# Side-chain changes in a minibinder against a Kitasatospora immunity protein

Our target is immunity protein 50 of a polymorphic toxin system from Kitasatospora, possibly just one domain of it: MAASDWTDHVAGTSELVRLFQGPPPLADLDLLGLLIDERPDSAVTLGFTTTHVPGAPESPAFEDGMNALEFFLVFSDIRGLEIAGWEHTGLRRYEISQVGAGSLNVSMTGDSSHISFSAGSCRVEGLRAYRAAVDSM

We start from this 89-residue minibinder: GRFLLFLFRMPAEDLDFIPDLDPDDDVDVAINIDEDGNVSLGIIEDGEFDRSDLDKYFEDLDDPEQVEKAEKIAERFYRRDRSFRRLLR

Co-folded model of the target and the binder:
């Protein structure tokens, strides 16, 4: 098993799983960045993009030259947020695991960077196909 | 106070107002938007980032064009509510 099935613990994943023909391999996607929202209902949002979408030929969303996919993972009810470093391209190891009812442990690890937190829930938001410049190749 | 904190990677050529960046590189940035809508930006060097002491990384943005760029980055990440733009304005 090359990657854990993180989608079992995340809401709103059915279209994403269909497009990737399985759980998207987060380490192979481009990480857009991270948002920490510090309002009373704290949240962490991770943004991803890719031009490699196996299910794209069968999707109406990829008509008219659409060649890229963007989506966000929004984690809510955040506890224990730790950030040691930030290396956009070096954060290659992702863990999203359920440790009990209503609790997720999340970590992102690179050679010099480690980000971890607990969350009450996670959902997919902002799933969108778009036209990226790579189409000019 | 902090309200929204973004950790993000972007082409250095898009940050032409920051001296001594190699325009052929990507850079890691932190962007903060506080409760009053004040926008600050900092460059993260060598992966060093300490969330508990953000003042050492940030300079306030007072150029409206630079503020608008930072706000567009924030908006891209926050898609849960169609009224999100009102929170930033």
């Amino acid at each position: 098993m090359a990657a854990s099935d993180w989608t079992d613990h995340v809401a709103g994943t059915s279209e994403l799983v269909r497009l990737f023909q399985g759980p998207p391999p987060l380490a192979d996607l481009d990480l857009l960045g991270l948002l920490i929202d510090e309002r009373p209902d704290s949240a962490v949002t991770l943004g991803f993009t890719t031009t490699h979408v196996p299910g794209a030929p069968e999707s109406p969303a990829f008509e008219d030259g659409m060649n890229a996919l963007e989506f966000f993972l929004v984690f809510s009810d955040i506890r224990g947020l730790e950030i040691a470093g930030w290396e956009h391209t070096g954060l290659r190891r992702y863990e999203i695991s359920q440790v009990g009812a209503g609790s997720l442990n999340v970590s992102m690890t690179g050679d010099s960077s480690h980000i971890s937190f607990s969350a009450g829930s996670c959902r997919v938001e902002g799933l969108r196909a778009y036209r990226a410049a790579v189409d000019s190749m | 106070g902090r309200f929204l904190l973004f950790l993000f990677r972007m082409p250095a050529e898009d940050l032409d107002f920051i001296p001594d960046l190699d325009p052929d590189d990507d850079v890691d940035v932190a962007i903060n938007i506080d409760e009053d809508g004040n926008v600050s930006l900092g460059i993260i060097e060598d992966g060093e980032f300490d969330r508990s002491d953000l003042d050492k990384y940030f300079e306030d943005l007072d150029d409206p064009e630079q503020v608008e760029k930072a706000e567009k980055i924030a908006e891209r990440f926050y898609r849960r509510d169609r009224s999100f733009r009102r929170l930033l304005r």

Let's get to know the site. The binder's first strand runs along target residues L34 to E38, joined to them by backbone hydrogen bonds. Binder loops reach the target's I83, G85 and W86, while the binder's first helix meets target L32, G33, L35 and F72.

All structures and binding effects here are model predictions, and experiments might show something different. Each step changes the baseline, meaning the best design so far, and is compared with it.

## Step 1: L5→S, L7→F, I44→V and F77→A

We begin with four hydrophobic binder residues. L5 rests on target I36, L7 on L34 and W86, I44 on W86, and F77 on the patch around L35 and F72.

Together the changes are computed to be unfavorable, and the variant cannot be placed reliably. Lost hydrophobic surface is a plausible cause, though we can't single out one change.

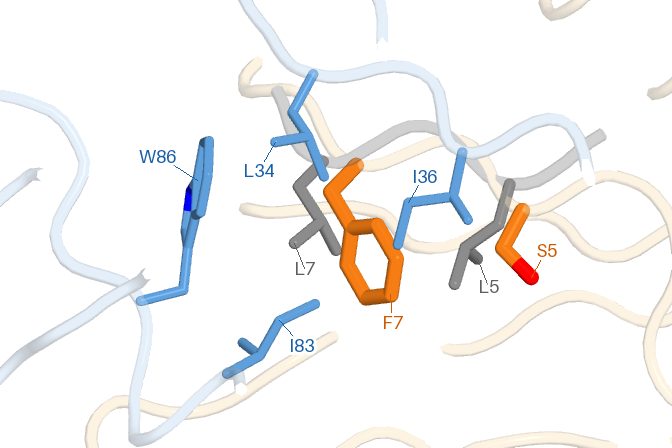
Binder changes L7→F and L5→S appear near target L34, I36, I83 and W86, with old side chains gray, new ones orange and target residues blue. Throughout, dashed lines are the polar contacts of just the one model drawn; the text follows the consensus of the predictions, so the two can differ.

## Step 2: R51→Y, D81→T, R82→H and L87→Y

Binder R51 forms a salt bridge with target E38. The binder's D81 and R82 have no lasting contact, and its L87 only grazes target R39.

This set is predicted to improve binding and becomes our baseline. Y51 lies against target I36, L81 and I83, hydrogen-bonds to E38, and pairs its backbone with I83. Nearby, binder F49 gains a backbone hydrogen bond to target G85. Tyrosine plausibly suits a greasy spot with a polar rim. The other three residues gain no contacts, but Y51's share is not isolated.

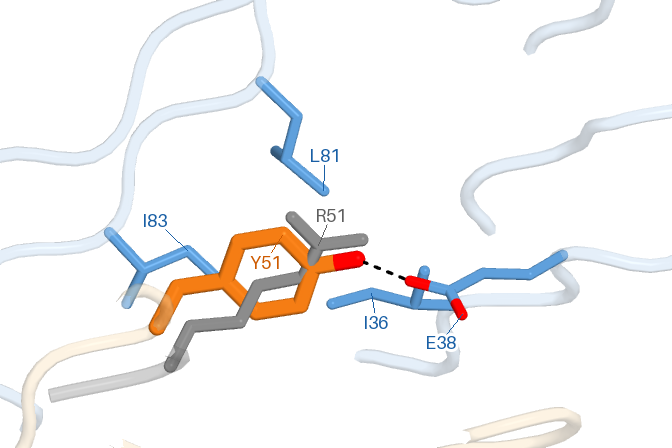
Binder change R51→Y is shown with target I36, E38, L81 and I83.

## Step 3: L5→M, F8→E, D46→S and R79→K

Binder L5 meets target I36 through both backbone and side chain. The binder's F8 brushes target L32, G33 and W86, its R79 brushes R128, and its D46 has no stable partner.

The result is computed to be strongly unfavorable. The binder sits differently, with M5 pairing its backbone with target L34 while touching I36 and W86. That suggests the strand has slipped, though any of the changes could contribute.

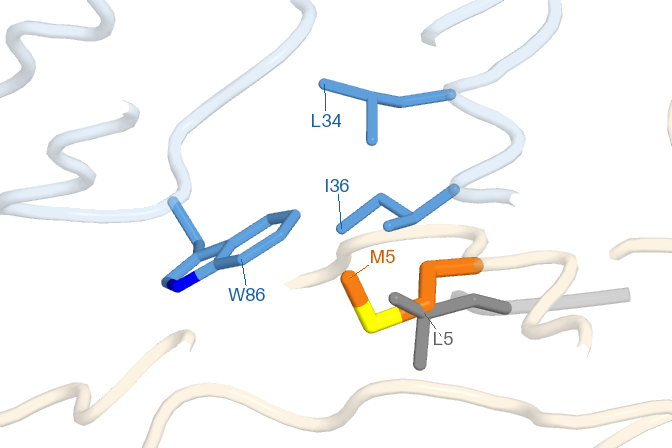
Binder change L5→M is shown with target L34, I36 and W86, the old binder overlaid on the new pose.

## Step 4: F3→Y

Early in the binder's first strand, F3 shares a backbone hydrogen bond with target E38 and leans on R39.

Adding a hydroxyl is predicted to impair binding severely. No dependable arrangement emerges, so the contacts can't explain why.

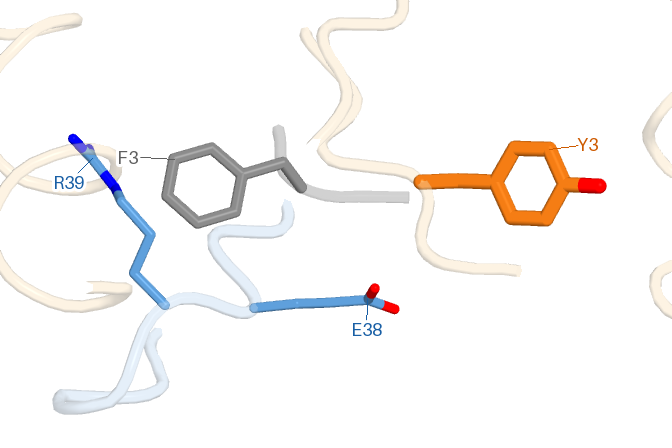
Binder change F3→Y, overlaid on the baseline pose, appears beside target E38 and R39.

## Step 5: L4→W and Y51→H

Binder L4 lies across target L35 and D37, while binder Y51 reaches target I36, E38, L81 and I83.

The pair is computed to be highly unfavorable, leaving the binder's placement uncertain. Tryptophan may crowd the paired strands, or histidine may cover less of the hydrophobic patch.

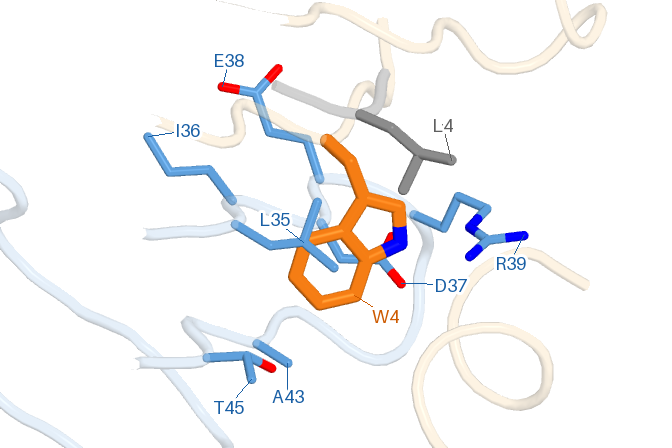
Binder change L4→W, overlaid on the baseline pose, appears with target L35 to R39, A43 and T45.

## Step 6: D50→Q

D50, in the binder loop between F49 and Y51, makes only glancing contact with target I83.

Glutamine here is predicted to impair binding greatly, and no trustworthy complex results. The contacts don't account for this; perhaps aspartate helps shape the loop.

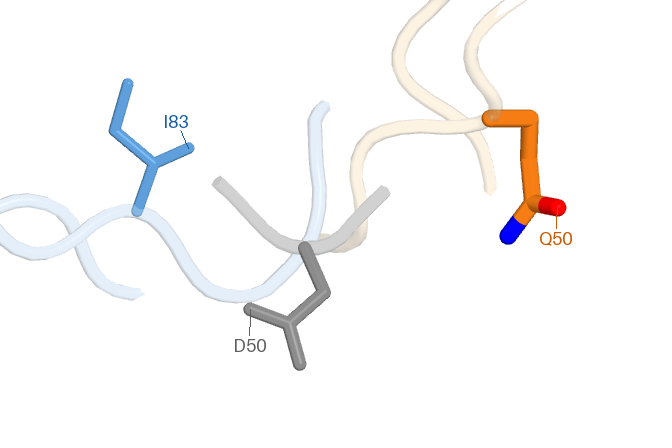
Binder change D50→Q is overlaid on the baseline pose next to target I83.

## Step 7: F3→W, L7→F, I44→N and F49→L

Binder F3 meets target E38 and R39. The binder's L7, I44 and F49 together cover target L34, I83, G85 and W86.

This combination is computed to be very unfavorable, with no well-defined placement. Reshaping the hydrophobic cluster may spoil its fit, but we can't apportion the effect.

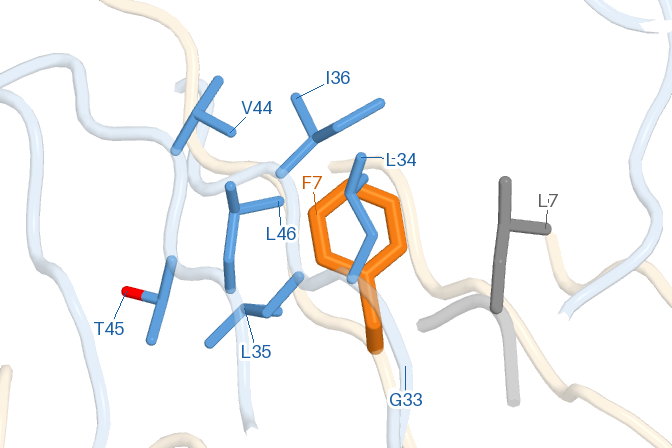
Binder change L7→F, overlaid on the baseline pose, appears with target G33 to I36 and V44 to L46.

## Step 8: L7→W

Binder L7 pairs its backbone with target L34 and tucks its side chain among L34, I83 and W86.

Tryptophan is predicted to impair binding sharply. With no reliable structure to inspect, we can only infer that the space suits leucine's shape better than a large ring.

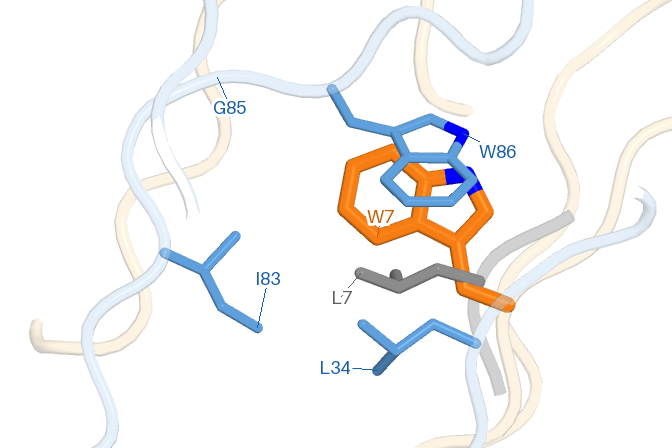
Binder change L7→W is overlaid on the baseline pose among target L34, I83, G85 and W86.

## Step 9: L5→I

Here we move a side-chain branch on binder L5, the partner of target I36.

The change is computed to be strongly unfavorable, and the binder's position becomes unclear. Isoleucine matches leucine in size and is similarly greasy, so shape probably matters here.

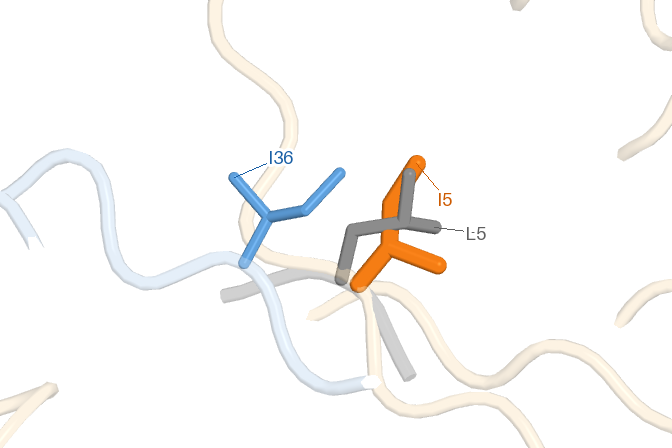
Binder change L5→I is overlaid on the baseline pose beside target I36.

## Step 10: D28→L and R79→K

D28, on the binder's second strand, rests against target W86. Binder R79 skims target R128.

These changes are predicted to impair binding badly, and give no convincing placement. Losing a polar group at the interface's edge may be the cost, but the two changes aren't separated.

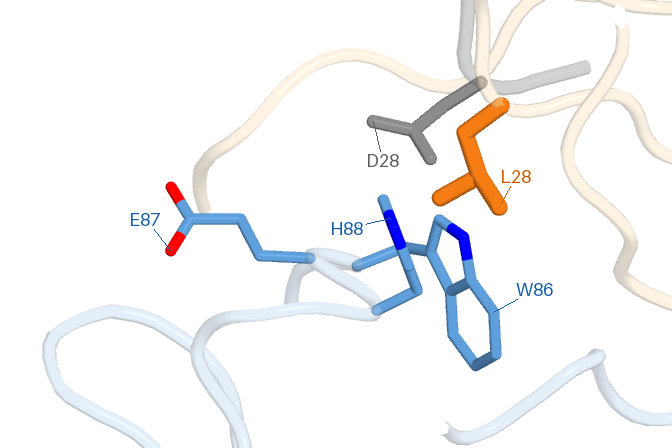
Binder change D28→L, overlaid on the baseline pose, appears with target W86, E87 and H88.

## Step 11: Y78→F and R79→G

Y78, at the end of the binder's first helix, touches target L35. Its loop neighbor R79 has only that faint contact with target R128.

The pair is computed to be strongly favorable, and we carry both forward. F78 spreads over target G33, L34, L35 and F72, and binder R80 gains a hydrogen bond to the backbone of target G126. Without its hydroxyl, the ring may settle into this nonpolar patch, while glycine may let the loop turn more easily.

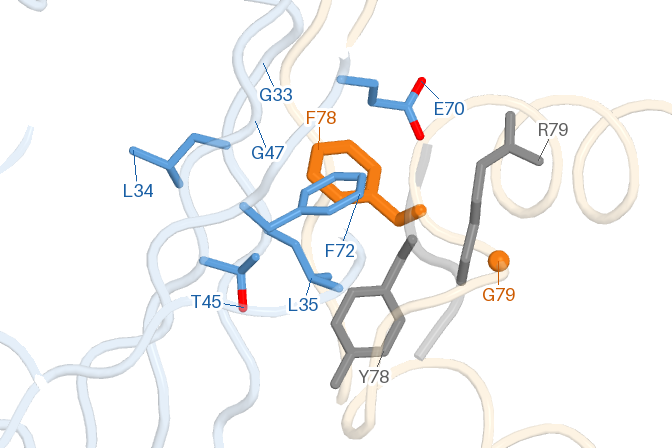
Binder changes Y78→F and R79→G are shown with target residues including G33, L34, L35 and F72.

## Step 12: L5→D

Binder L5 still lies on target I36 and pairs with its backbone.

Aspartate is predicted to impair binding heavily. Both local contacts survive, but hydrogen bonds disappear between binder R80 and target G126, and between binder S83 and target D37. A charge against hydrophobic I36 is probably costly, even where contact persists.

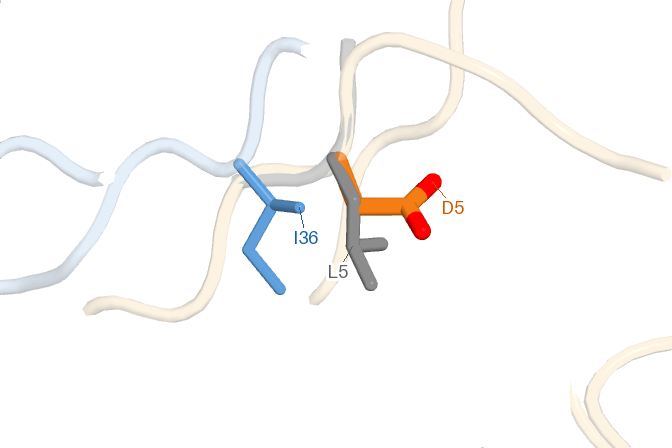
Binder change L5→D is shown against target I36.

## Step 13: L7→R

In this baseline, binder L7 pairs with target L34 and nestles between that residue and W86.

Arginine is computed to be highly unfavorable. The binder adopts another pose, where R7 bonds to the backbone of target I36 and E38 and forms a salt bridge with D37, close to the like charge of R39. The hydrophobic site probably rejects the charge, and the new salt bridge doesn't appear to compensate.

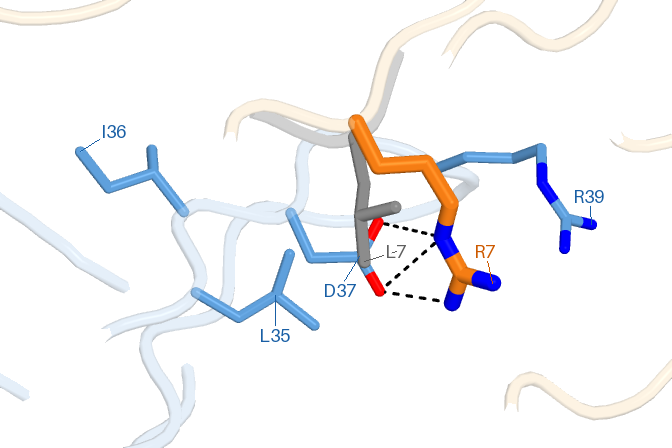
Binder change L7→R is shown with target L35, I36, D37 and R39, the old binder overlaid on the new pose.

## Step 14: H82→R

H82, in the binder's second helix, hydrogen-bonds through its backbone to target E125. This change restores the starting residue.

It is predicted to improve binding and joins the baseline. R82 forms a salt bridge with target E125, which seems to outweigh repulsion from nearby target R123. Elsewhere, binder R9 reaches target T89, and binder D28 bonds to the backbone of target H88. So histidine may have been a passenger in step 2.

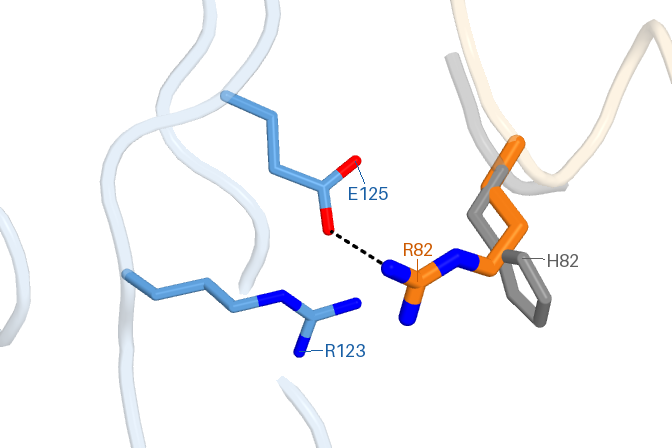
Binder change H82→R is shown with target R123 and E125.

## Step 15: L4→Q, F6→Y, F78→Y and T81→R

Binder L4, F6 and F78 converge on target L35, and binder F78 and T81 both touch target F72.

Taken together, the changes are computed to be very unfavorable. The pose shifts: Q4 and Y6 still touch target L35, but Y78 loses G33 and L34, and R81 has no lasting contact. Binder R2 also loses its salt bridge with target E38. Added polarity probably suits this patch poorly, which agrees with step 11 without isolating position 78.

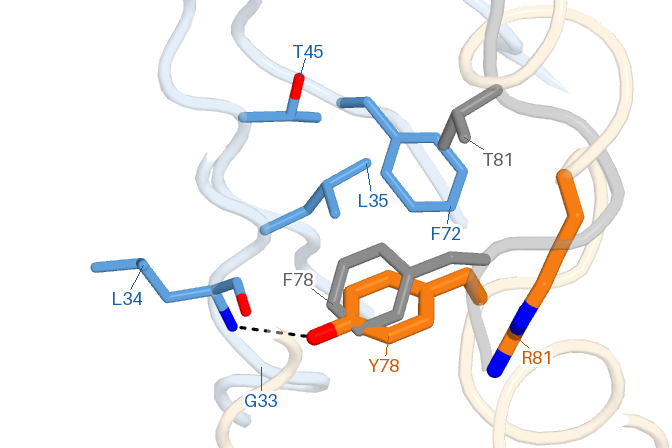
Binder changes F78→Y and T81→R are shown with target G33, L34, L35, T45 and F72.

## Step 16: F6→Q and S83→P

Binder F6 rests on target L35. In the binder's second helix, S83 touches target L35 and hydrogen-bonds to D37 and, through its backbone, to R39.

The two changes are predicted to impair binding greatly. Q6 stays on target L35; P83 keeps the R39 bond and meets V74, but loses L35 and D37. Removing serine's hydroxyl could be responsible, as could putting an amide against leucine.

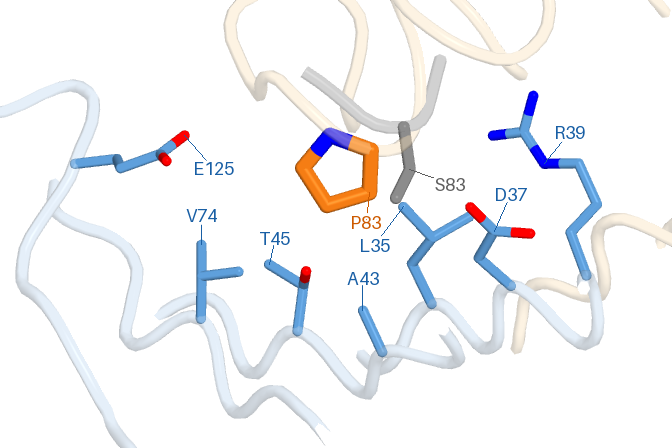
Binder change S83→P is shown with target residues including L35, D37, R39 and V74.

## Step 17: F6→E and R82→I

Binder F6 covers target L35, and binder R82 pairs its charge with target E125.

This variant is computed to be strongly unfavorable. E6 and I82 touch the same partners, but the salt bridge is gone and a charge now lies against leucine. Either mismatch could explain the result.

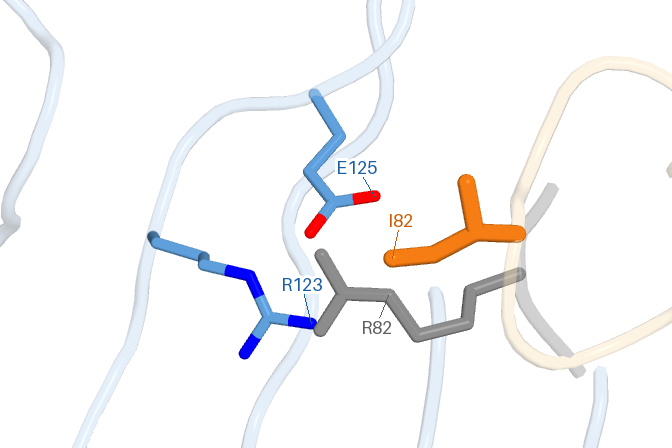
Binder change R82→I is shown with target R123 and E125.

## What this target wants from a binder

The best design overall is the baseline from step 14: GRFLLFLFRMPAEDLDFIPDLDPDDDVDVAINIDEDGNVSLGIIEDGEFDYSDLDKYFEDLDDPEQVEKAEKIAERFFGRTRSFRRYLR

It carries R51→Y, Y78→F, R79→G, D81→T and L87→Y. Together these are predicted to improve binding greatly over the start, and the interface is modelled with confidence.

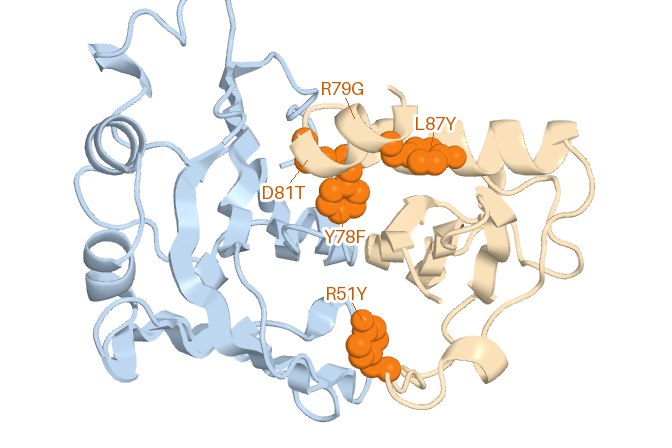
The final complex shows the target in pale blue and the binder in pale orange, with side chains that differ from the start as orange spheres.

So what do we take away? The predictions favor a binder strand whose positions 3, 5 and 7 pair with the backbone of target E38, I36 and L34. They prefer phenylalanine at 3 and leucine at 5 and 7, where even F3→Y or L5→I alone is computed to be strongly unfavorable.

Around target L35 and F72, they favor hydrophobic cover from binder L4, F6 and F78, with glycine at 79. Along target L81 to W86, they favor binder I44, F49 and Y51, whose tyrosine offers both a ring and a hydrogen bond. These preferences come from grouped changes, so hold them more loosely.

At the rim, the predictions favor polar partners: binder R82 for target E125 and, less certainly, binder S83 for target D37 and binder D28 for target H88. They also favor keeping binder D50, despite its faint contact. What they disfavor is charge against hydrophobic target residues, extra bulk on the pairing strand, and the loss of those polar links.